Biochemist: A lone tryptophan sits in a strand at the site on our target, the Regulator of ribonuclease activity B domain-containing protein from Cellulomonas sp. WB94.

The target reads: MEVGAVCPRLRPVDLESLVDQQRQKTAETWSVLLDHGLREGSPLDVETFFFADDEAAAVSLVEALAAEGTTATTESFQAKAGLFRKKTVWAVQADSALPVASLAVLADLTEAMVRQAARAGAVYDGWGAQIPES

The starting binder, a nanobody, reads: QVQLVESGGGLVQPGGRLRLSCAASGFIFGGPPMQWYRQSPGTERELVAAIFGGAGYTDYGDSVKGRFTISRDNAKTTVYLEMNSLKPEDTATYYCSARRKGTNYWGRGTQVTVSS

Backbone model:
């Protein structure tokens, strides 16, 4: 993948394919968490990551997440966009506190975040959590 | 506990190659922006390379552009720095860093020495 790729608007069929793909990646992440000692049903603090090429898209996403009760922040950075160019990219990070972690809950969260990003003109870039100590 | 462990440093001749690895534990992939910094004695730490998200957005310090490549394997929670065409001025301790919720976390560093 080339550095500095633009976040294109997704068509409806491309969005559904992305949702399916990201739900599958969430199942893989869940399996890794279980291998590192996460217990199904435990509380889990999840960080969701996004990026946007447009400040307005990043702000719109932060506002949409806040309207759903999800705290998010945005920071900008410079990324290489081609041989002779840099462009500003906005990283957005959201925090979700899950009282009961399960694959079903995380998969639904993933889908919701992919769709929120698409509506805002941003790109969902996965989620992470701190691995618990056993 | 978030922990970052660098490896892959060593002694190489000018023009040589090394690959540094930064293994993360205590948090998982899909996660925060990660960076490589370096520091020579008597100098401040300087950014070498950064990688953001899974899309591969990257940034590089001017002195290493075209010679170094940062990459990320989220399944292994590992970030790499491939260093080519090494020069004596690349001699430094290289530190991996992850940024999470506005806070940077640092590894202990790995030494790279470029000398004939």
């Amino acid at each position: 993948m080339e550095v500095g790729a633009v976040c294109p608007r997704l068509r409806p069929v491309d969005l559904e394919s992305l949702v399916d793909q990201q739900r599958q990646k969430t199942a893989e992440t869940w399996s890794v968490l279980l291998d590192h000692g996460l217990r199904e049903g435990s509380p889990l603090d999840v960080e969701t990551f996004f990026f946007a090429d447009d400040e307005a898209a990043a702000v719109s996403l932060v506002e949409a997440l806040a309207a759903e009760g999800t705290t998010a922040t945005t920071e900008s950075f410079q990324a290489k966009a081609g041989l002779f160019r840099k462009k500003t990219v906005w990283a957005v990070q959201a925090d979700s506190a899950l009282p009961v972690a399960s694959l079903a809950v995380l998969a639904d969260l993933t889908e919701a975040m992919v769709r929120q990003a698409a509506r805002a003109g941003a790109v969902y870039d996965g989620w992470g959590a701190q691995i618990p100590e056993s | 506990q978030v922990q970052l462990v660098e490896s892959g440093g060593g002694l190489v001749q000018p023009g040589g190659r090394l690959r540094l690895s930064c293994a993360a534990s205590g948090f998982i992939f899909g996660g925060p922006p990660m960076q490589w910094y370096r520091q020579s004695p008597g100098t401040e730490r300087e950014l070498v390379a950064a990688i953001f998200g899974g899309a591969g957005y990257t940034d590089y310090g001017d002195s290493v552009k075209g010679r170094f490549t940062i990459s990320r394997d989220n399944a292994k929670t590992t970030v790499y720095l491939e260093m080519n065409s090494l020069k004596p001025e690349d001699t430094a301790t290289y530190y991996c860093s992850a940024r999470r919720k506005g806070t940077n976390y640092w590894g202990r560093g790995t030494q790279v020495t470029v000398s004939s």

How do they meet?

Structural biologist: Every structure here is a computed prediction, and every outcome is calculated from its interface rather than measured. Numbering is sequential along each chain, with no antibody scheme. Initially, the binder's CDR1 lies against a target helix and strands, CDR2 meets phenylalanines, and CDR3 pairs basic side chains with acidic ones.

Biochemist: What does the binder's G30S do in CDR1?

Structural biologist: The glycine only brushes the target's F49, G126, W127 and G128. Serine ranks better, so this design becomes the incumbent, on which further changes are made. The pose shifts, and S30 and neighbouring G31 both hydrogen-bond to the backbone of target W127, probably fastening the loop to that strand.

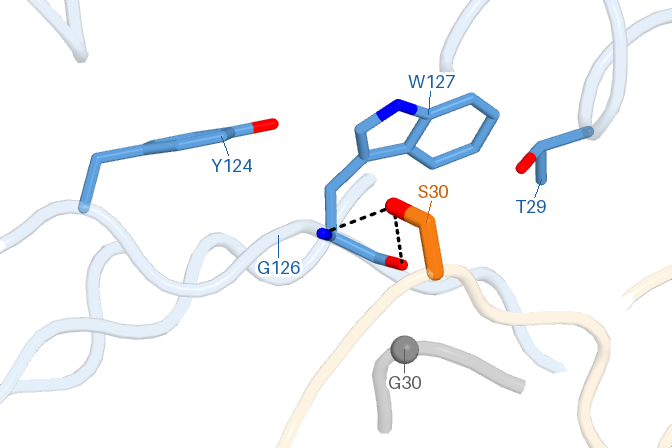
G30S beside target T29, Y124, G126 and W127, with the old side chain gray, the new one orange and target residues blue. Each close-up shows one of several predicted models, with close polar atoms joined by dashes; some don't hold up in repeat predictions, and the text doesn't count them.

Biochemist: And P33H, further along that loop?

Structural biologist: The proline rests against target F51 and D125. Replacing it is predicted to be harmful, and it stays. In a shifted pose, histidine merely grazes target E75 and A91, while binder F27 loses packing. The compact ring seems to seat the loop better.

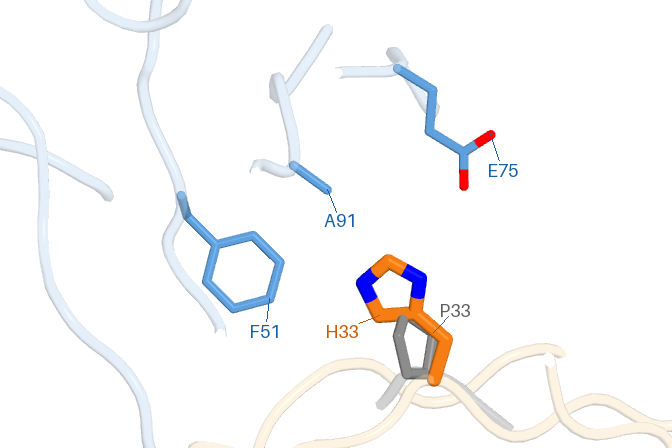
P33H with target F51, E75 and A91, the old binder laid onto the new pose.

Biochemist: What about the adjacent proline, with P32G?

Structural biologist: P32 leans on target F49. Glycine is predicted to strengthen binding and is carried forward. The pose moves and the G32 backbone hydrogen-bonds to target D125, although binder G31 loses its bond to W127. Unlike proline, glycine has an amide hydrogen and turns freely, which may allow this approach.

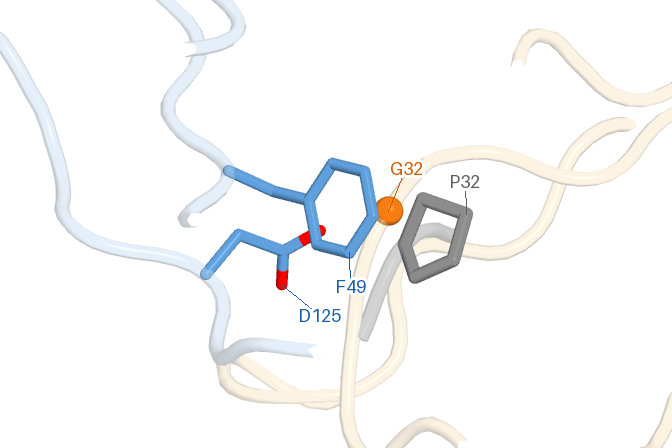
P32G with target F49 and D125.

Biochemist: In CDR2, how does A55V fare?

Structural biologist: The alanine touches target F51, and its backbone bonds to D125. The change is predicted to be harmless but brings no gain, so alanine remains. Valine makes the same contacts, suggesting that its extra methyl groups fit without adding anything useful.

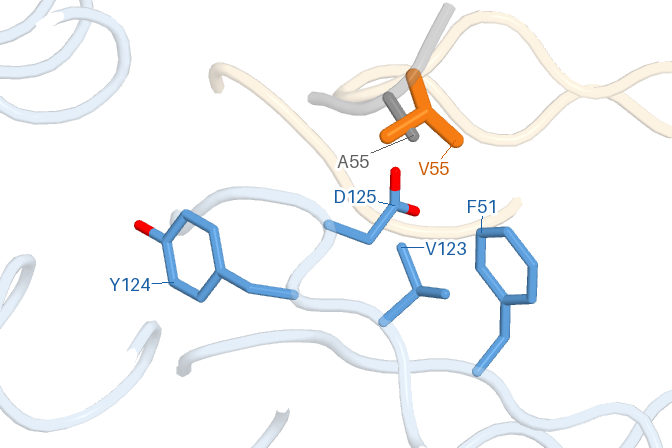
A55V with target F51, V123, Y124 and D125.

Biochemist: Back in CDR1, what happens with G31I?

Structural biologist: G31 lightly touches target F49 and the strand from D125 to W127. Isoleucine ranks far worse and is dropped. No reliable pose emerges, so its contacts are unknown. Possibly a branched side chain cannot fit so near the strand.

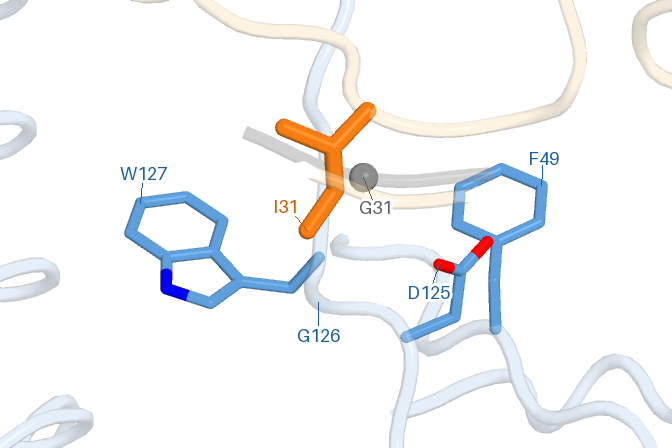
G31I with target F49, D125, G126 and W127.

Biochemist: What does the N104Y trial show in CDR3?

Structural biologist: The asparagine just reaches target E75. Tyrosine ranks about level with the incumbent and is not adopted. It hydrogen-bonds to E75, but losses elsewhere, including the bond from binder Y57 to target K87, may offset that.

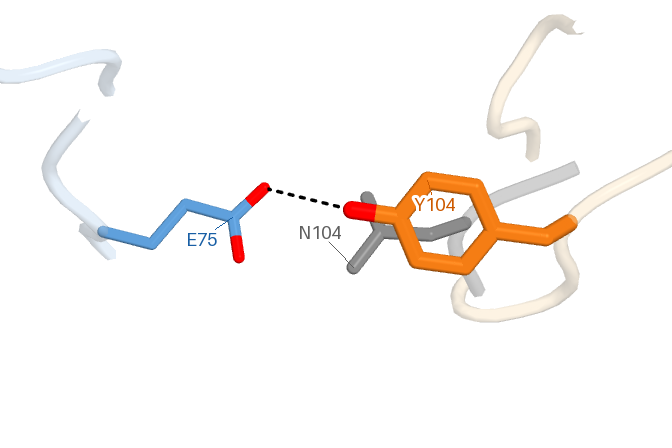
N104Y with target E75.

Biochemist: And G54T in CDR2?

Structural biologist: The glycine offers a backbone hydrogen bond to target D125. Threonine is predicted to be helpful and joins the incumbent. It extends the backbone bonding with D125, hydrogen-bonds to target Q22 and the G126 backbone, and nestles against K25 and G126. Binder G31 also regains its bond to W127. A short side chain with both a hydroxyl and a methyl seems well suited to bridging helix and strand.

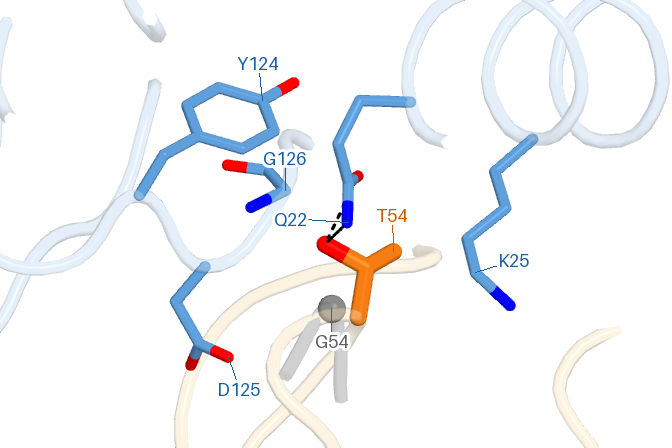
G54T with target Q22, K25, Y124, D125 and G126.

Biochemist: R100F swaps a CDR3 charge for a ring. What follows?

Structural biologist: In the incumbent, the arginine lies against target F49. Phenylalanine is predicted to weaken binding, so arginine stays. The ring contacts target E47, A129 and Q130 instead, and binder A55 loses its packing against D125. A positive charge probably suits the neighbourhood of acidic E47 better.

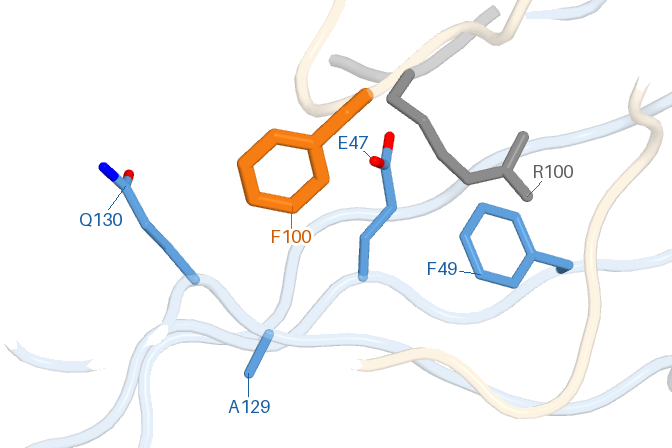
R100F with target E47, F49, A129 and Q130.

Biochemist: How about G32W in CDR1?

Structural biologist: That glycine holds target D125 through backbone hydrogen bonds. Tryptophan ranks worse and is set aside. It trades those bonds for contact with target F49, as the original proline had, and the bond from binder G31 to W127 goes too. Reaching D125 appears to matter more here than covering F49.

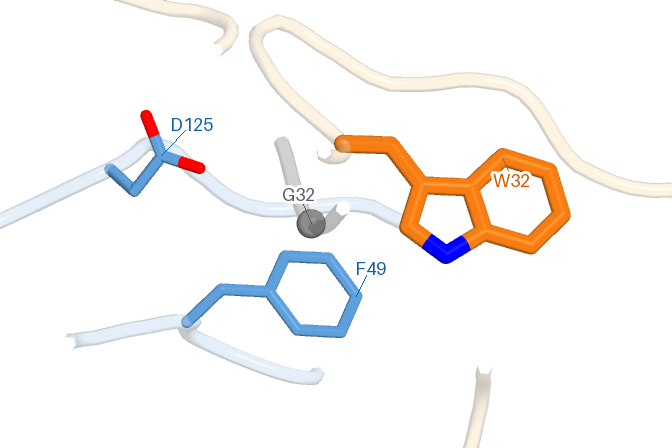
G32W with target F49 and D125.

Biochemist: And next door, G31E?

Structural biologist: G31 now pairs its backbone with that of target W127. This change is predicted to be very harmful, and glycine is kept. Glutamate presses on target G126 without that pairing, while binder G32 loses a bond to D125 and T54 lets go of Q22 and K25. Repulsion from D125 could contribute, but uncharged isoleucine also fares badly, so lack of room is the likelier shared cause.

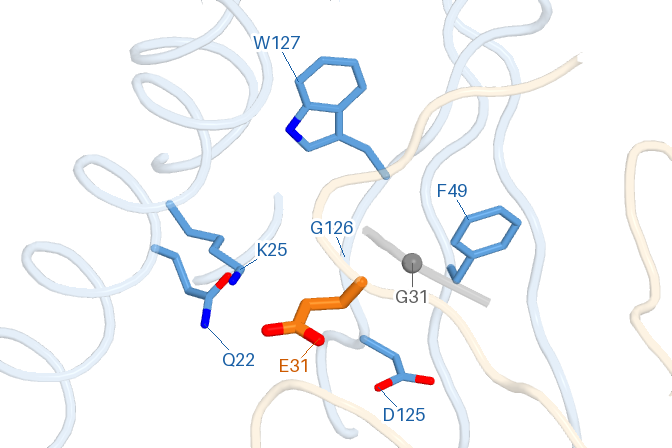
G31E with target Q22, K25, F49, D125, G126 and W127.

Biochemist: What comes of A55H in CDR2?

Structural biologist: Alanine now sits against both F51 and D125 of the target, with its backbone bonded to the latter. Histidine ranks worse, leaving the incumbent in place. It finds no stable contact, the pose shifts, and binder T54 loses its bond to Q22. Since valine is tolerated, the ring may be too large or too polar.

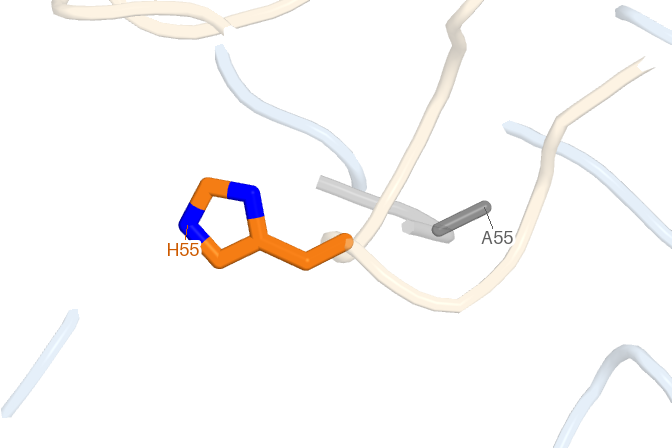
A55H, with the old binder laid onto the new pose and no target residue close enough to draw.

Biochemist: And T54H, beside it?

Structural biologist: Threonine links the target's helix at Q22 and K25 to its strand at D125 and G126. The swap is predicted to weaken binding and is not kept. Histidine retains only a backbone bond to D125, much as glycine does. Its ring presumably cannot settle where threonine fits.

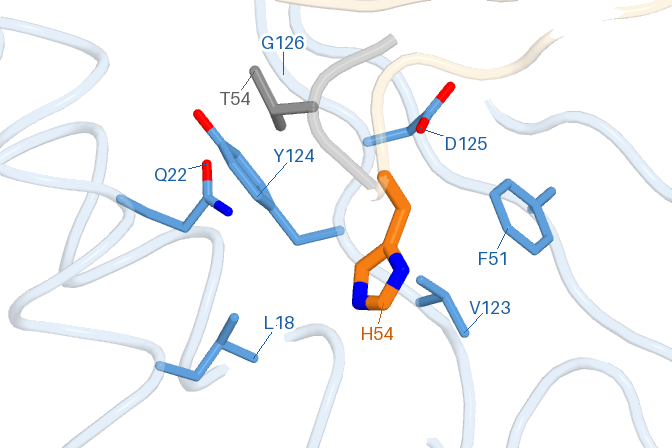
T54H with target L18, Q22, F51 and V123 through G126.

Biochemist: How does I28Y do in CDR1?

Structural biologist: Isoleucine fills a largely hydrophobic patch of target V32, L33, H36 and I131, and pairs its backbone with A129. Tyrosine ranks worse, so I28 remains. Those local contacts all survive, but binder G31 loses its bond to W127, and T54 loses bonds to Q22 and D125. The bulkier ring may nudge the loops out of position.

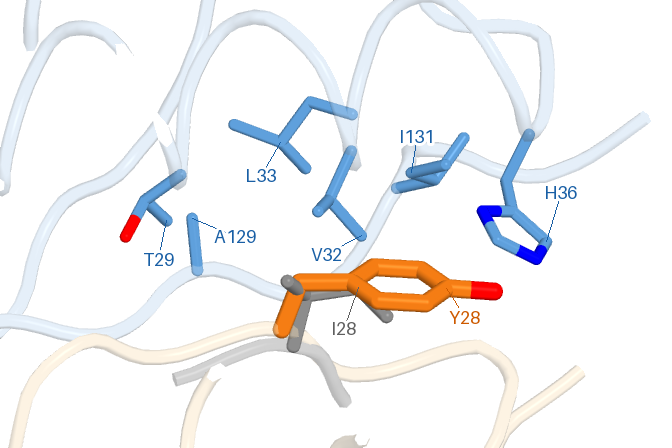
I28Y with target T29, V32, L33, H36, A129 and I131.

Biochemist: What about G26K, at the start of that loop?

Structural biologist: The glycine makes a backbone hydrogen bond with target I131. Lysine ranks better, giving a new incumbent. It keeps that bond and adds no contact of its own, so local contacts do not explain the gain. Farther off, binder D59 picks up target G82 and L83, while G32 loses its bond to the D125 backbone and CDR3 gives up some contacts.

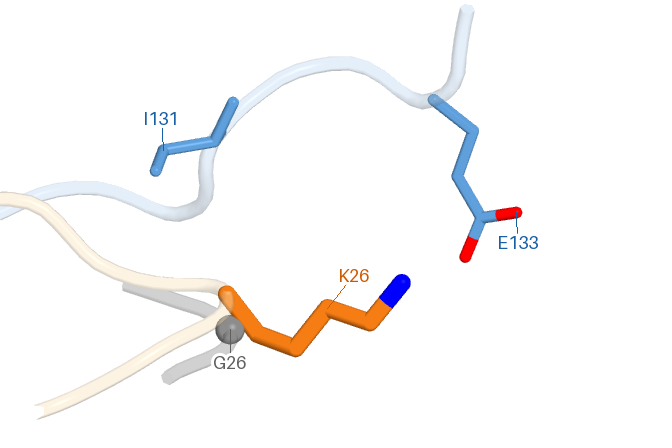
G26K with target I131 and E133.

Biochemist: With that lysine present, what does reverting CDR2 by T54G do?

Structural biologist: Threonine still engages target Q22, K25, D125 and G126. Removing it is predicted to be harmful, so it is retained. The pose shifts, glycine scarcely reaches D125, and binder G31 again parts from W127. This supports the idea that the threonine side chain helps hold both loops in place.

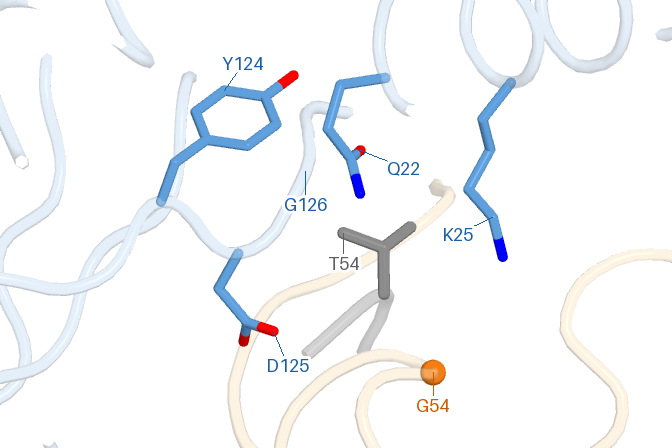
T54G with target Q22, K25, Y124, D125 and G126.

Biochemist: Which design comes out best overall?

Structural biologist: The one carrying G26K, G30S, P32G and G54T. It ranks far better than the start, and its interface is predicted with confidence.

Its sequence is: QVQLVESGGGLVQPGGRLRLSCAASKFIFSGGPMQWYRQSPGTERELVAAIFGTAGYTDYGDSVKGRFTISRDNAKTTVYLEMNSLKPEDTATYYCSARRKGTNYWGRGTQVTVSS

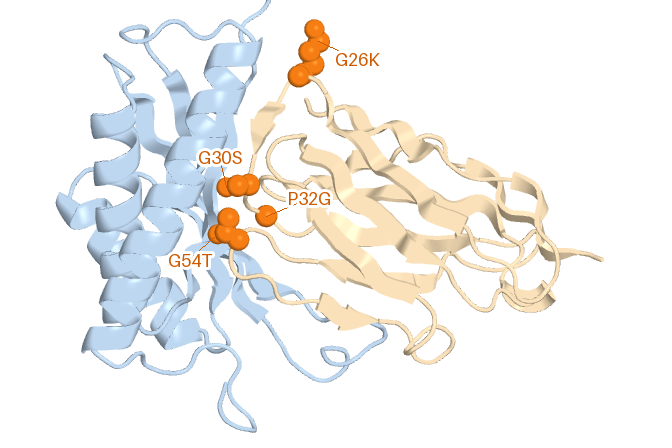
The whole final complex, with the target pale blue, the binder pale orange and side chains that differ from the start as orange spheres.

Biochemist: So what does this target want from a binder?

Structural biologist: The predictions favor close backbone hydrogen bonding along the target's stretch from D125 to I131. On the binder, that means serine at 30, glycine at 31 and 32, and threonine at 54 to reach the neighbouring helix. They prefer isoleucine to tyrosine at 28, a small nonpolar residue at 55, proline to histidine at 33 and, for unclear reasons, lysine to glycine at 26.

Around that core, binder F52 and Y57 cover target F51, and D59 meets the loop from G82 to F84, though no trial changes these. In CDR3, R99, R100 and K101 form salt bridges with the target's acidic E75, E47 and D95, and the one trial there favors keeping the charge. The predictions argue against large rings at 28, 32, 33, 54, 55 and 100, and most strongly against replacing the glycine at 31.